Client: The target is a phosphoribosyltransferase from Enterobacteriaceae.

Target sequence: MNFVSLENMISDIRGFIPELAIHDFDLIVGIPRSGMIPAYTIGLYLNIDVTDVSSFVKNVPLQRGISREKPTSLKLPQDAKKILLVDDSYTTGKSLANTIGKIPMELRNRIVYHRQRKS

Starting nanobody sequence: EVQLVESGGGLVQAGGFLRLSCELRGSTLSDYAMAWFRQAPGKEREFVAGMLDDPFYAEFVKGRFTISRDNAKSTVYLQMSSLKPEDTAIYFCARSGPGLLFINGDGMAYWGRGTQVTVSS

Predicted complex (target, then binder):
């Protein structure tokens, strides 16, 4: 991704934040590799933990700084109740089908899919 | 005004097939997720299939249904085959808010009135 394209993506994400904010997501899961950039960007704007698909599937404990830890902080990603799954706007939708297939069936209805569109 | 108009439902024997259509009026399909949900009597509405660019299916579909779109006609289809009595339900077409596909349906912005599918044993 070139520098101009990244700036455009961040601007588009900023414009979309109000729509994301009303849904009370408690975890963001990025689809590697390029889906992680928008996933982390959204996570910073909304102050929501971010992980990747592999770490989510393996239920790897979330990593955060000590100053951000709270008694009610989510520890395990599979305990999340509403999950934003973030993809790159230019990858094919095959990544969605493949990614959902890796996720335990009982967790799939917690997922909201977002493909970050580039302007 | 945005409207979703489903058609193609009906009565069919087990093992049969149907093609559902959902025409989107008053808007374009681009950048919105389109999805099919169903609701059997006494049950919660459940996701069947969705599409932003590529299709995505609920596990119970098991390759029996195909979602597709025709952007020129502003229409989304659900081709249903190998139908079972447990597929009996009202099938709803829905469109997301911008850029989000809600697997549980809670944030879908527009809904059709539904079309009845009845599969006899």
């Amino acid at each position: 991704m070139n520098f101009v394209s990244l700036e455009n993506m961040i601007s588009d994400i900023r414009g979309f934040i109000p729509e994301l904010a009303i849904h009370d997501f408690d975890l963001i899961v990025g689809i590697p590799r390029s889906g992680m950039i928008p996933a982390y960007t959204i996570g910073l704007y909304l102050n929501i933990d971010v992980t990747d698909v592999s770490s989510f599937v393996k239920n790897v404990p979330l990593q955060r700084g000590i100053s951000r830890e709270k008694p009610t902080s989510l520890k395990l990603p599979q305990d999340a109740k509403k999950i934003l799954l973030v993809d790159d706007s230019y990858t094919t939708g095959k990544s969605l089908a493949n990614t959902i297939g890796k996720i335990p069936m009982e967790l799939r209805n917690r997922i909201v899919y977002h493909r970050q569109r580039k302007s | 005004e945005v409207q979703l108009v489903e058609s193609g439902g009906g009565l069919v024997q087990a093992g049969g097939f149907l093609r559902l259509s959902c025409e989107l009026r008053g808007s374009t399909l681009s950048d919105y997720a389109m999805a099919w949900f169903r609701q059997a009597p006494g049950k919660e509405r459940e996701f069947v299939a969705g599409m932003l660019d590529d299709p995505f299916y609920a596990e119970f579909v098991k390759g029996r249904f195909t979602i597709s779109r025709d952007n020129a006609k502003s229409t989304v289809y659900l081709q249903m085959s190998s139908l079972k009595p447990e597929d009996t339900a009202i099938y709803f077409c829905a469109r997301s808010g911008p850029g989000l596909l809600f697997i549980n349906g809670d944030g879908m912005a527009y809904w059709g009135r539904g079309t009845q599918v009845t599969v006899s044993s």

Consultant: All structures and outcomes here are predicted, not measured, and real binding may differ.

Client: The first round is p.Phe102Ser in the nanobody's CDR3, where the ring rests against target His23 and Val112. What happens?

Consultant: It ranks worse, and no reliable pose emerges, perhaps because the ring's packing is missed. The starting design remains the template, our best so far.

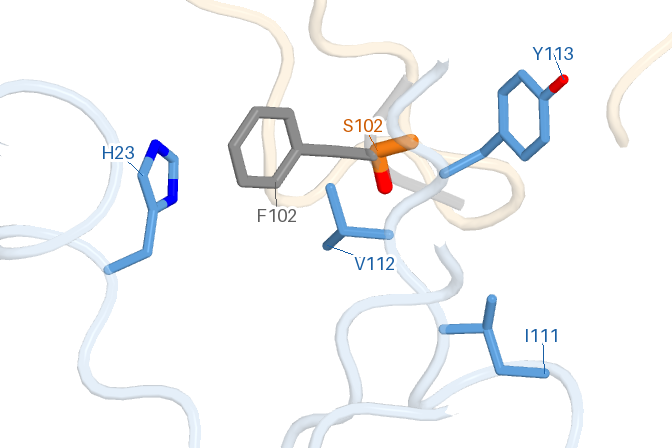
Substitution p.Phe102Ser, with the old side chain gray, the new one orange, and target residues including His23 and Val112 blue. Dashes in these pictures mark polar contacts in a single prediction; only those that persist from model to model count as bonds in the text.

Client: What if p.Phe102Ser comes with p.Phe56Tyr and p.Leu101Phe? In CDR2, Phe56 touches target Leu96, Ala97 and Ile100, while CDR3's Leu101 pairs backbones with target Tyr113.

Consultant: The combination ranks better and becomes the template. Tyr56 keeps those contacts and hydrogen-bonds to target Arg108, which loses its salt bridge to binder Glu59. Phe101 retains the backbone bond and adds packing against target Leu96, Ile100 and Tyr113; Ser102 touches target Val112. Fuller coverage of the hydrophobic patch may offset the serine's cost, but no single substitution can take the credit.

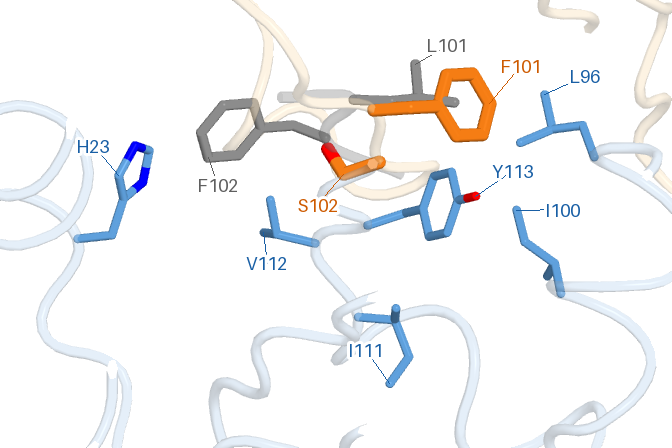
Substitutions p.Leu101Phe and p.Phe102Ser with target Leu96, Ile100, Val112 and Tyr113.

Client: How about p.Pro98Trp, p.Ser102Val and p.Asn104Glu? These CDR3 residues contact target Phe16, Val112 and Asn109 respectively, with Asn104 bonding to the Asn109 backbone.

Consultant: They rank far worse, with no dependable placement, so the template stays. Added bulk, branching or charge could each be responsible.

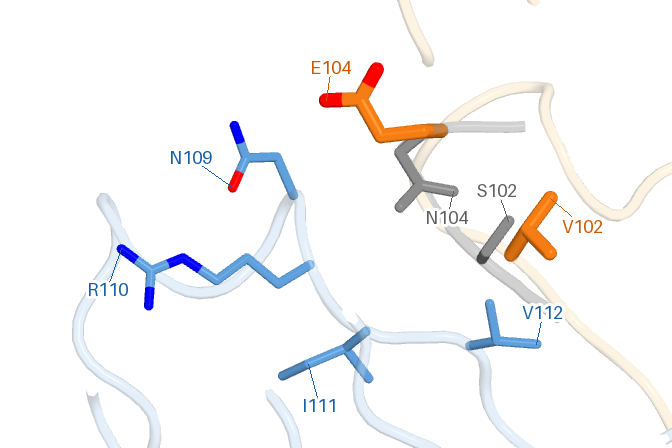
Substitutions p.Asn104Glu and p.Ser102Val near target Asn109 through Val112.

Client: And p.Phe101Ile, replacing the ring that lies against target Leu96, Ile100 and Tyr113?

Consultant: That ranks far worse than the template, and the pose is uncertain. Hydrophobicity alone seems insufficient: isoleucine probably lacks the reach and flat face needed to span this patch between helix and strand.

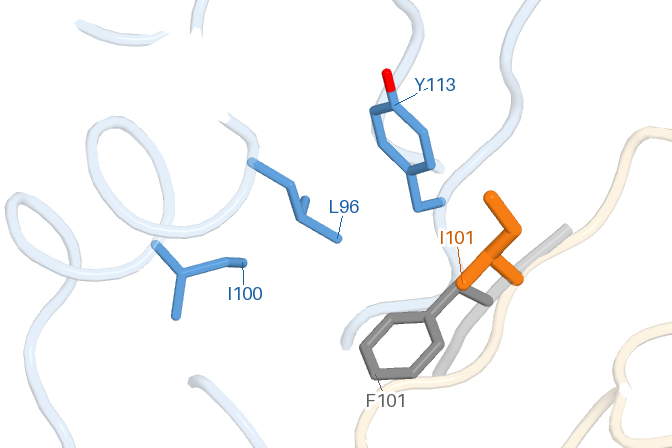
Substitution p.Phe101Ile beside target Leu96, Ile100 and Tyr113.

Client: CDR3's Gly105 has no steady contact with the target. What does p.Gly105Ala do?

Consultant: It ranks better and is carried forward, though alanine makes no lasting contact either. Binder Ser102 gains a hydrogen bond to the target's Ile111 backbone, and binder Pro98 trades target Phe16 for Glu19. Hydrogen bonds to target Arg108 and Arg115 disappear. Alanine may restrain the loop, but the contacts don't clearly explain the gain.

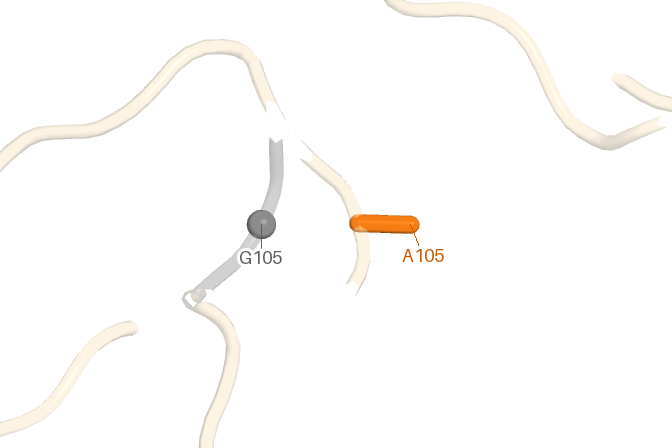
Substitution p.Gly105Ala, with no target residue near enough to draw.

Client: In CDR2, Asp53 forms a salt bridge with target Arg115. What about p.Asp53Glu?

Consultant: The ranking is about level, leaving the template unchanged. Glutamate keeps the bridge, although binder Leu52 loses touch with target Leu96. The site apparently tolerates a longer acid.

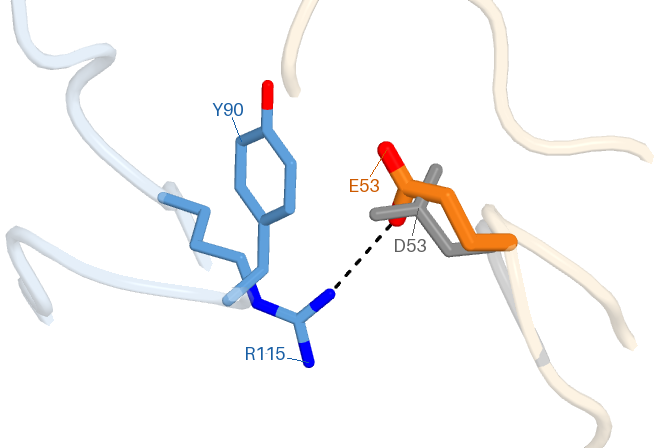
Substitution p.Asp53Glu with target Tyr90 and Arg115.

Client: And p.Ser30Arg, at a CDR1 position with no regular target partner?

Consultant: It ranks about the same and isn't kept. Arginine finds no partner either, which may be why it matters little. Elsewhere, binder Leu52 loses contact with target Tyr113.

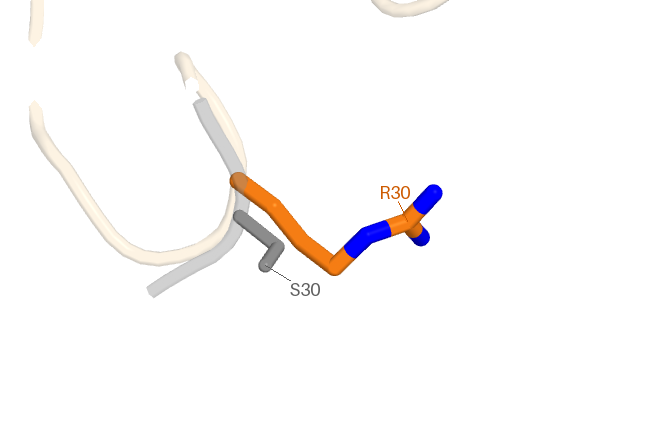
Substitution p.Ser30Arg, with no target residue within drawing range.

Client: Next come p.Pro55Ala, p.Leu100Ser and p.Asn104Phe. Pro55 only grazes target Leu96, Leu100 nestles among target Phe16, His23, Val112 and His114, and Asn104 bonds to the target's Asn109 backbone.

Consultant: This round ranks far worse than the template and yields no trustworthy pose. A small polar serine plausibly leaves the leucine's pocket unfilled, though the other substitutions may contribute.

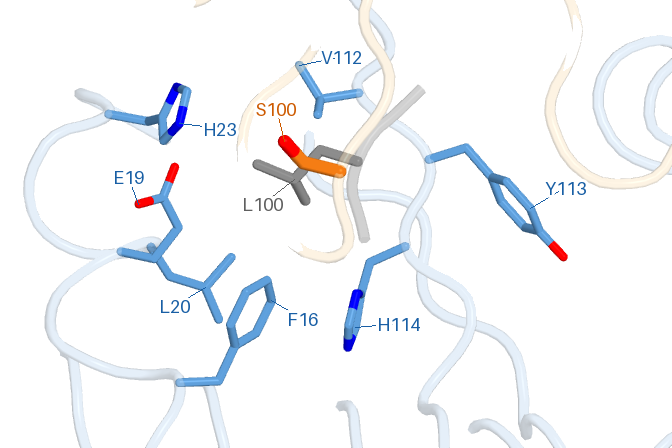
Substitution p.Leu100Ser, laid onto the template's pose, among target Phe16, His23, Val112 and His114.

Client: What about p.Tyr56Asp, p.Gly99Asn and p.Leu100Phe? Tyr56 covers target Leu96, Ala97 and Ile100, Gly99's backbone bonds to target His114, and Leu100 fills that same pocket.

Consultant: Together they rank far worse and are dropped. With no clear pose, I can only infer causes: aspartate puts charge against a hydrophobic helix face, and phenylalanine might crowd the pocket.

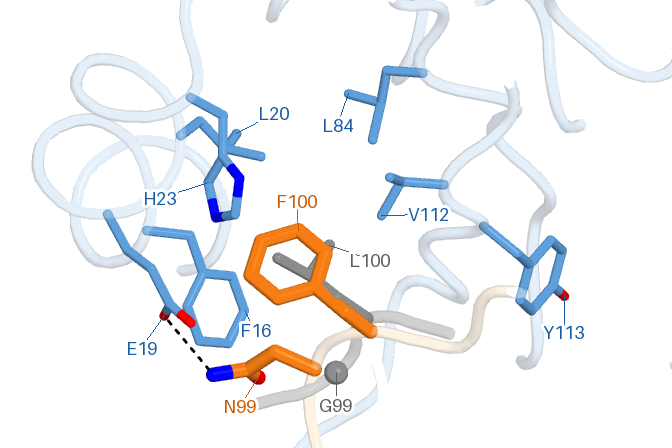
Substitutions p.Leu100Phe and p.Gly99Asn near target Phe16, Leu20, His23 and Val112.

Client: Suppose p.Gly99Leu comes alone, where glycine offers just that backbone bond to target His114?

Consultant: The design ranks better, giving a new template. Leu99 keeps the bond, lies against target His114 and Arg117, and pairs backbones with target Arg115. Binder Pro98 also regains target Phe16. Leucine likely adds packing while steadying the loop along the target's strand.

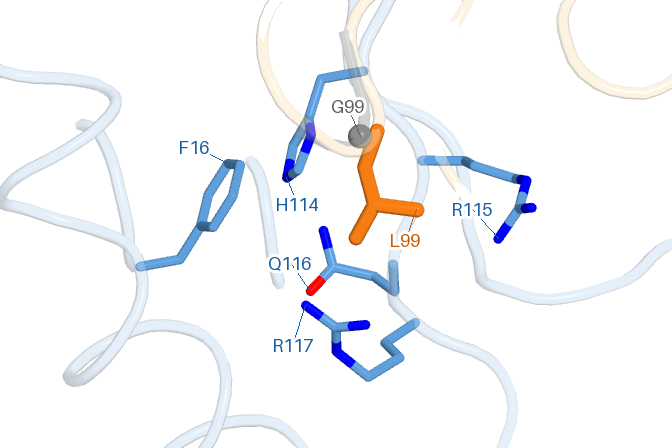
Substitution p.Gly99Leu alongside target His114, Arg115 and Arg117.

Client: What happens with p.Leu99Gly, p.Phe101Leu and p.Ser102Phe? The current residues line the target from Ile111 to Arg117, with Phe101 also reaching target Leu96 and Ile100.

Consultant: Restoring these starting residues ranks far worse, so the template holds. Phe102 recovers target His23 but lacks serine's hydrogen bond. Positions 99 and 101 lose their packing, and binder Asp31 loses its salt bridge to target Arg117. The surviving backbone bonds apparently cannot make up for those losses.

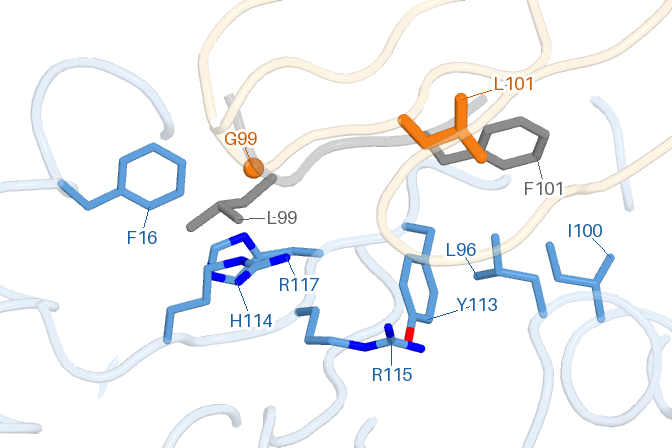
Substitutions p.Leu99Gly and p.Phe101Leu with target Leu96, Ile100, Tyr113, His114 and Arg117.

Client: How does p.Asp53Thr fare? The aspartate now both leans on target Arg115 and forms a salt bridge with it.

Consultant: Far worse than the template, without a reliable pose. Since glutamate is tolerated here, the negative charge is probably what counts.

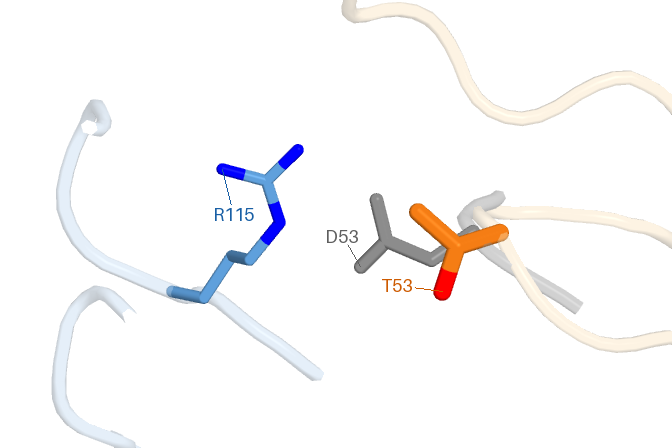
Substitution p.Asp53Thr, overlaid on the template's pose, beside target Arg115.

Client: And p.Pro98Asn, where proline touches target Phe16 and Glu19?

Consultant: It ranks worse, so proline stays. Asparagine still meets target Phe16, and its backbone hydrogen-bonds to target Glu19. Those contacts don't explain the drop; proline's rigidity may help shape the loop.

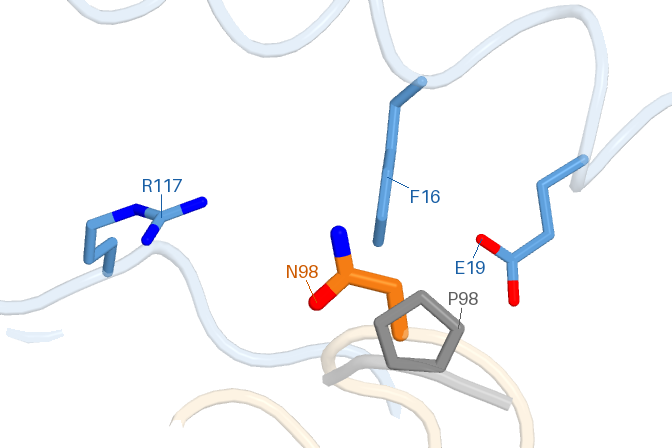
Substitution p.Pro98Asn near target Phe16, Glu19 and Arg117.

Client: Binder Asp54 sits against target Ser95 and Leu96 and bonds to the latter's backbone. What does p.Asp54Asn do?

Consultant: Despite the similar shape, it ranks far worse than the template and cannot be placed confidently. Target Leu96 begins a helix, where exposed backbone NH groups often favor a negative charge, so a neutral amide may be a poor replacement.

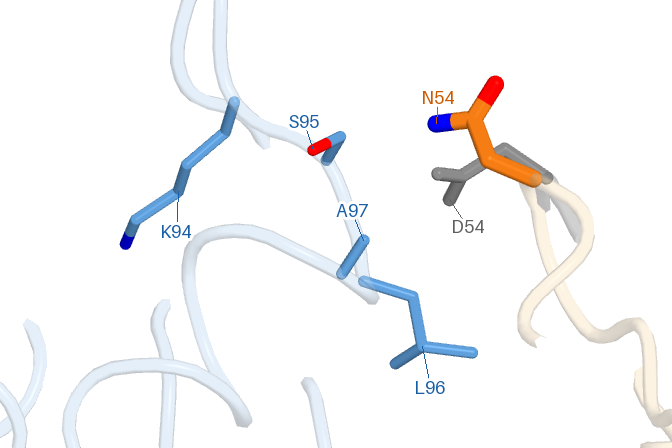
Substitution p.Asp54Asn, superposed on the template's pose, by target Lys94 through Ala97.

Client: Consider p.Tyr56Arg, p.Leu100Lys and p.Phe101Tyr. Binder Tyr56 and Phe101 share target Leu96 and Ile100, while binder Leu100 touches target Phe16, Val112 and His114.

Consultant: The set ranks far worse and is discarded. No convincing pose appears. Burying charges on largely nonpolar surfaces is a likely cost, and the effect of the added hydroxyl at 101 can't be separated out.

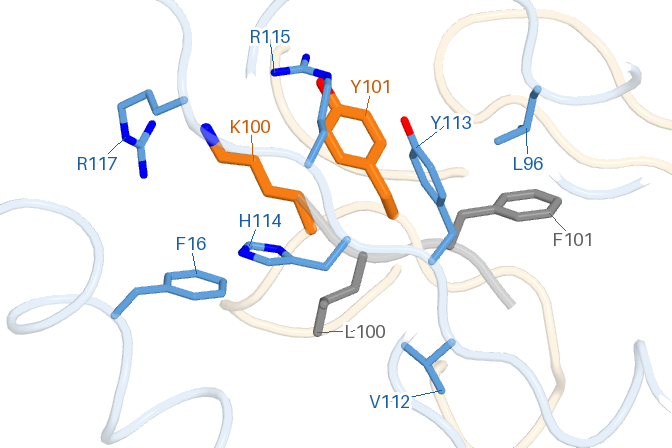
Substitutions p.Leu100Lys and p.Phe101Tyr, laid onto the template's pose, with target Phe16, Leu96, Val112 and Tyr113.

Client: What about p.Ser102Leu? Serine touches target Val112 and bonds to the target's Ile111 backbone.

Consultant: That ranks far worse than the template, and the pose shifts. Binder Leu102 and Leu100 now meet target Tyr113, while binder Asp54 loses its hold on target Ser95 and Leu96. Size alone seems an unlikely cause, because phenylalanine can sit against target Val112. Leucine's branched shape and missing hydroxyl may make the loop slip along the strand.

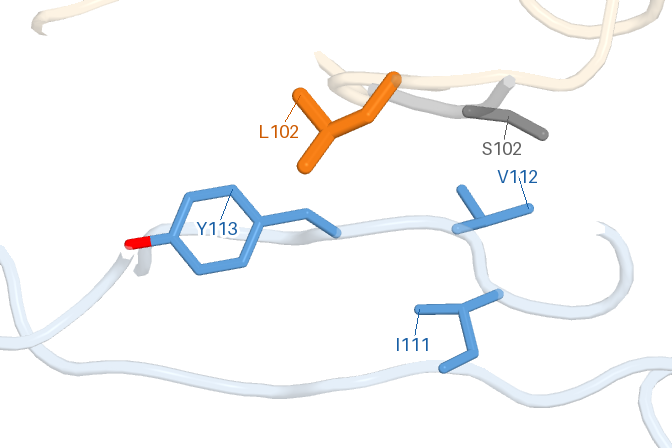
Substitution p.Ser102Leu with target Ile111, Val112 and Tyr113.

Client: Which design comes out best overall?

Consultant: The one carrying p.Phe56Tyr, p.Gly99Leu, p.Leu101Phe, p.Phe102Ser and p.Gly105Ala. It ranks far better than the start, with a confidently predicted interface.

Its sequence: EVQLVESGGGLVQAGGFLRLSCELRGSTLSDYAMAWFRQAPGKEREFVAGMLDDPYYAEFVKGRFTISRDNAKSTVYLQMSSLKPEDTAIYFCARSGPLLFSINADGMAYWGRGTQVTVSS

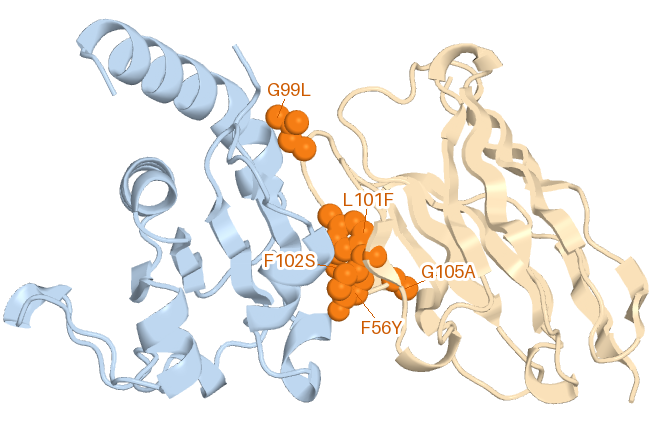
The whole final complex, with the target pale blue, the binder pale orange, and side chains that differ from the start as orange spheres.

Client: So what does this target want from a binder?

Consultant: The predictions favor a CDR3 that hydrogen-bonds along the target's Ile111 to Arg115 strand and covers the neighboring surface with nonpolar side chains: leucine at 99 and 100, and phenylalanine at 101. Binder Pro98 and Ala105 are preferred, possibly for loop shape. Serine suits 102 in the company of Tyr56 and Phe101, but not on its own.

In CDR2, they favor an aromatic residue at 56 against the target's Leu96 to Ile100 helix, either acid at 53 for target Arg115, and aspartate at 54 for the helix's start.

They argue against neutralizing those acids, replacing the ring at 101 with an aliphatic chain, or putting leucine at 102. Charge at 56 and polar or bulkier residues at 100 also look unfavorable, though that evidence comes only from combined substitutions.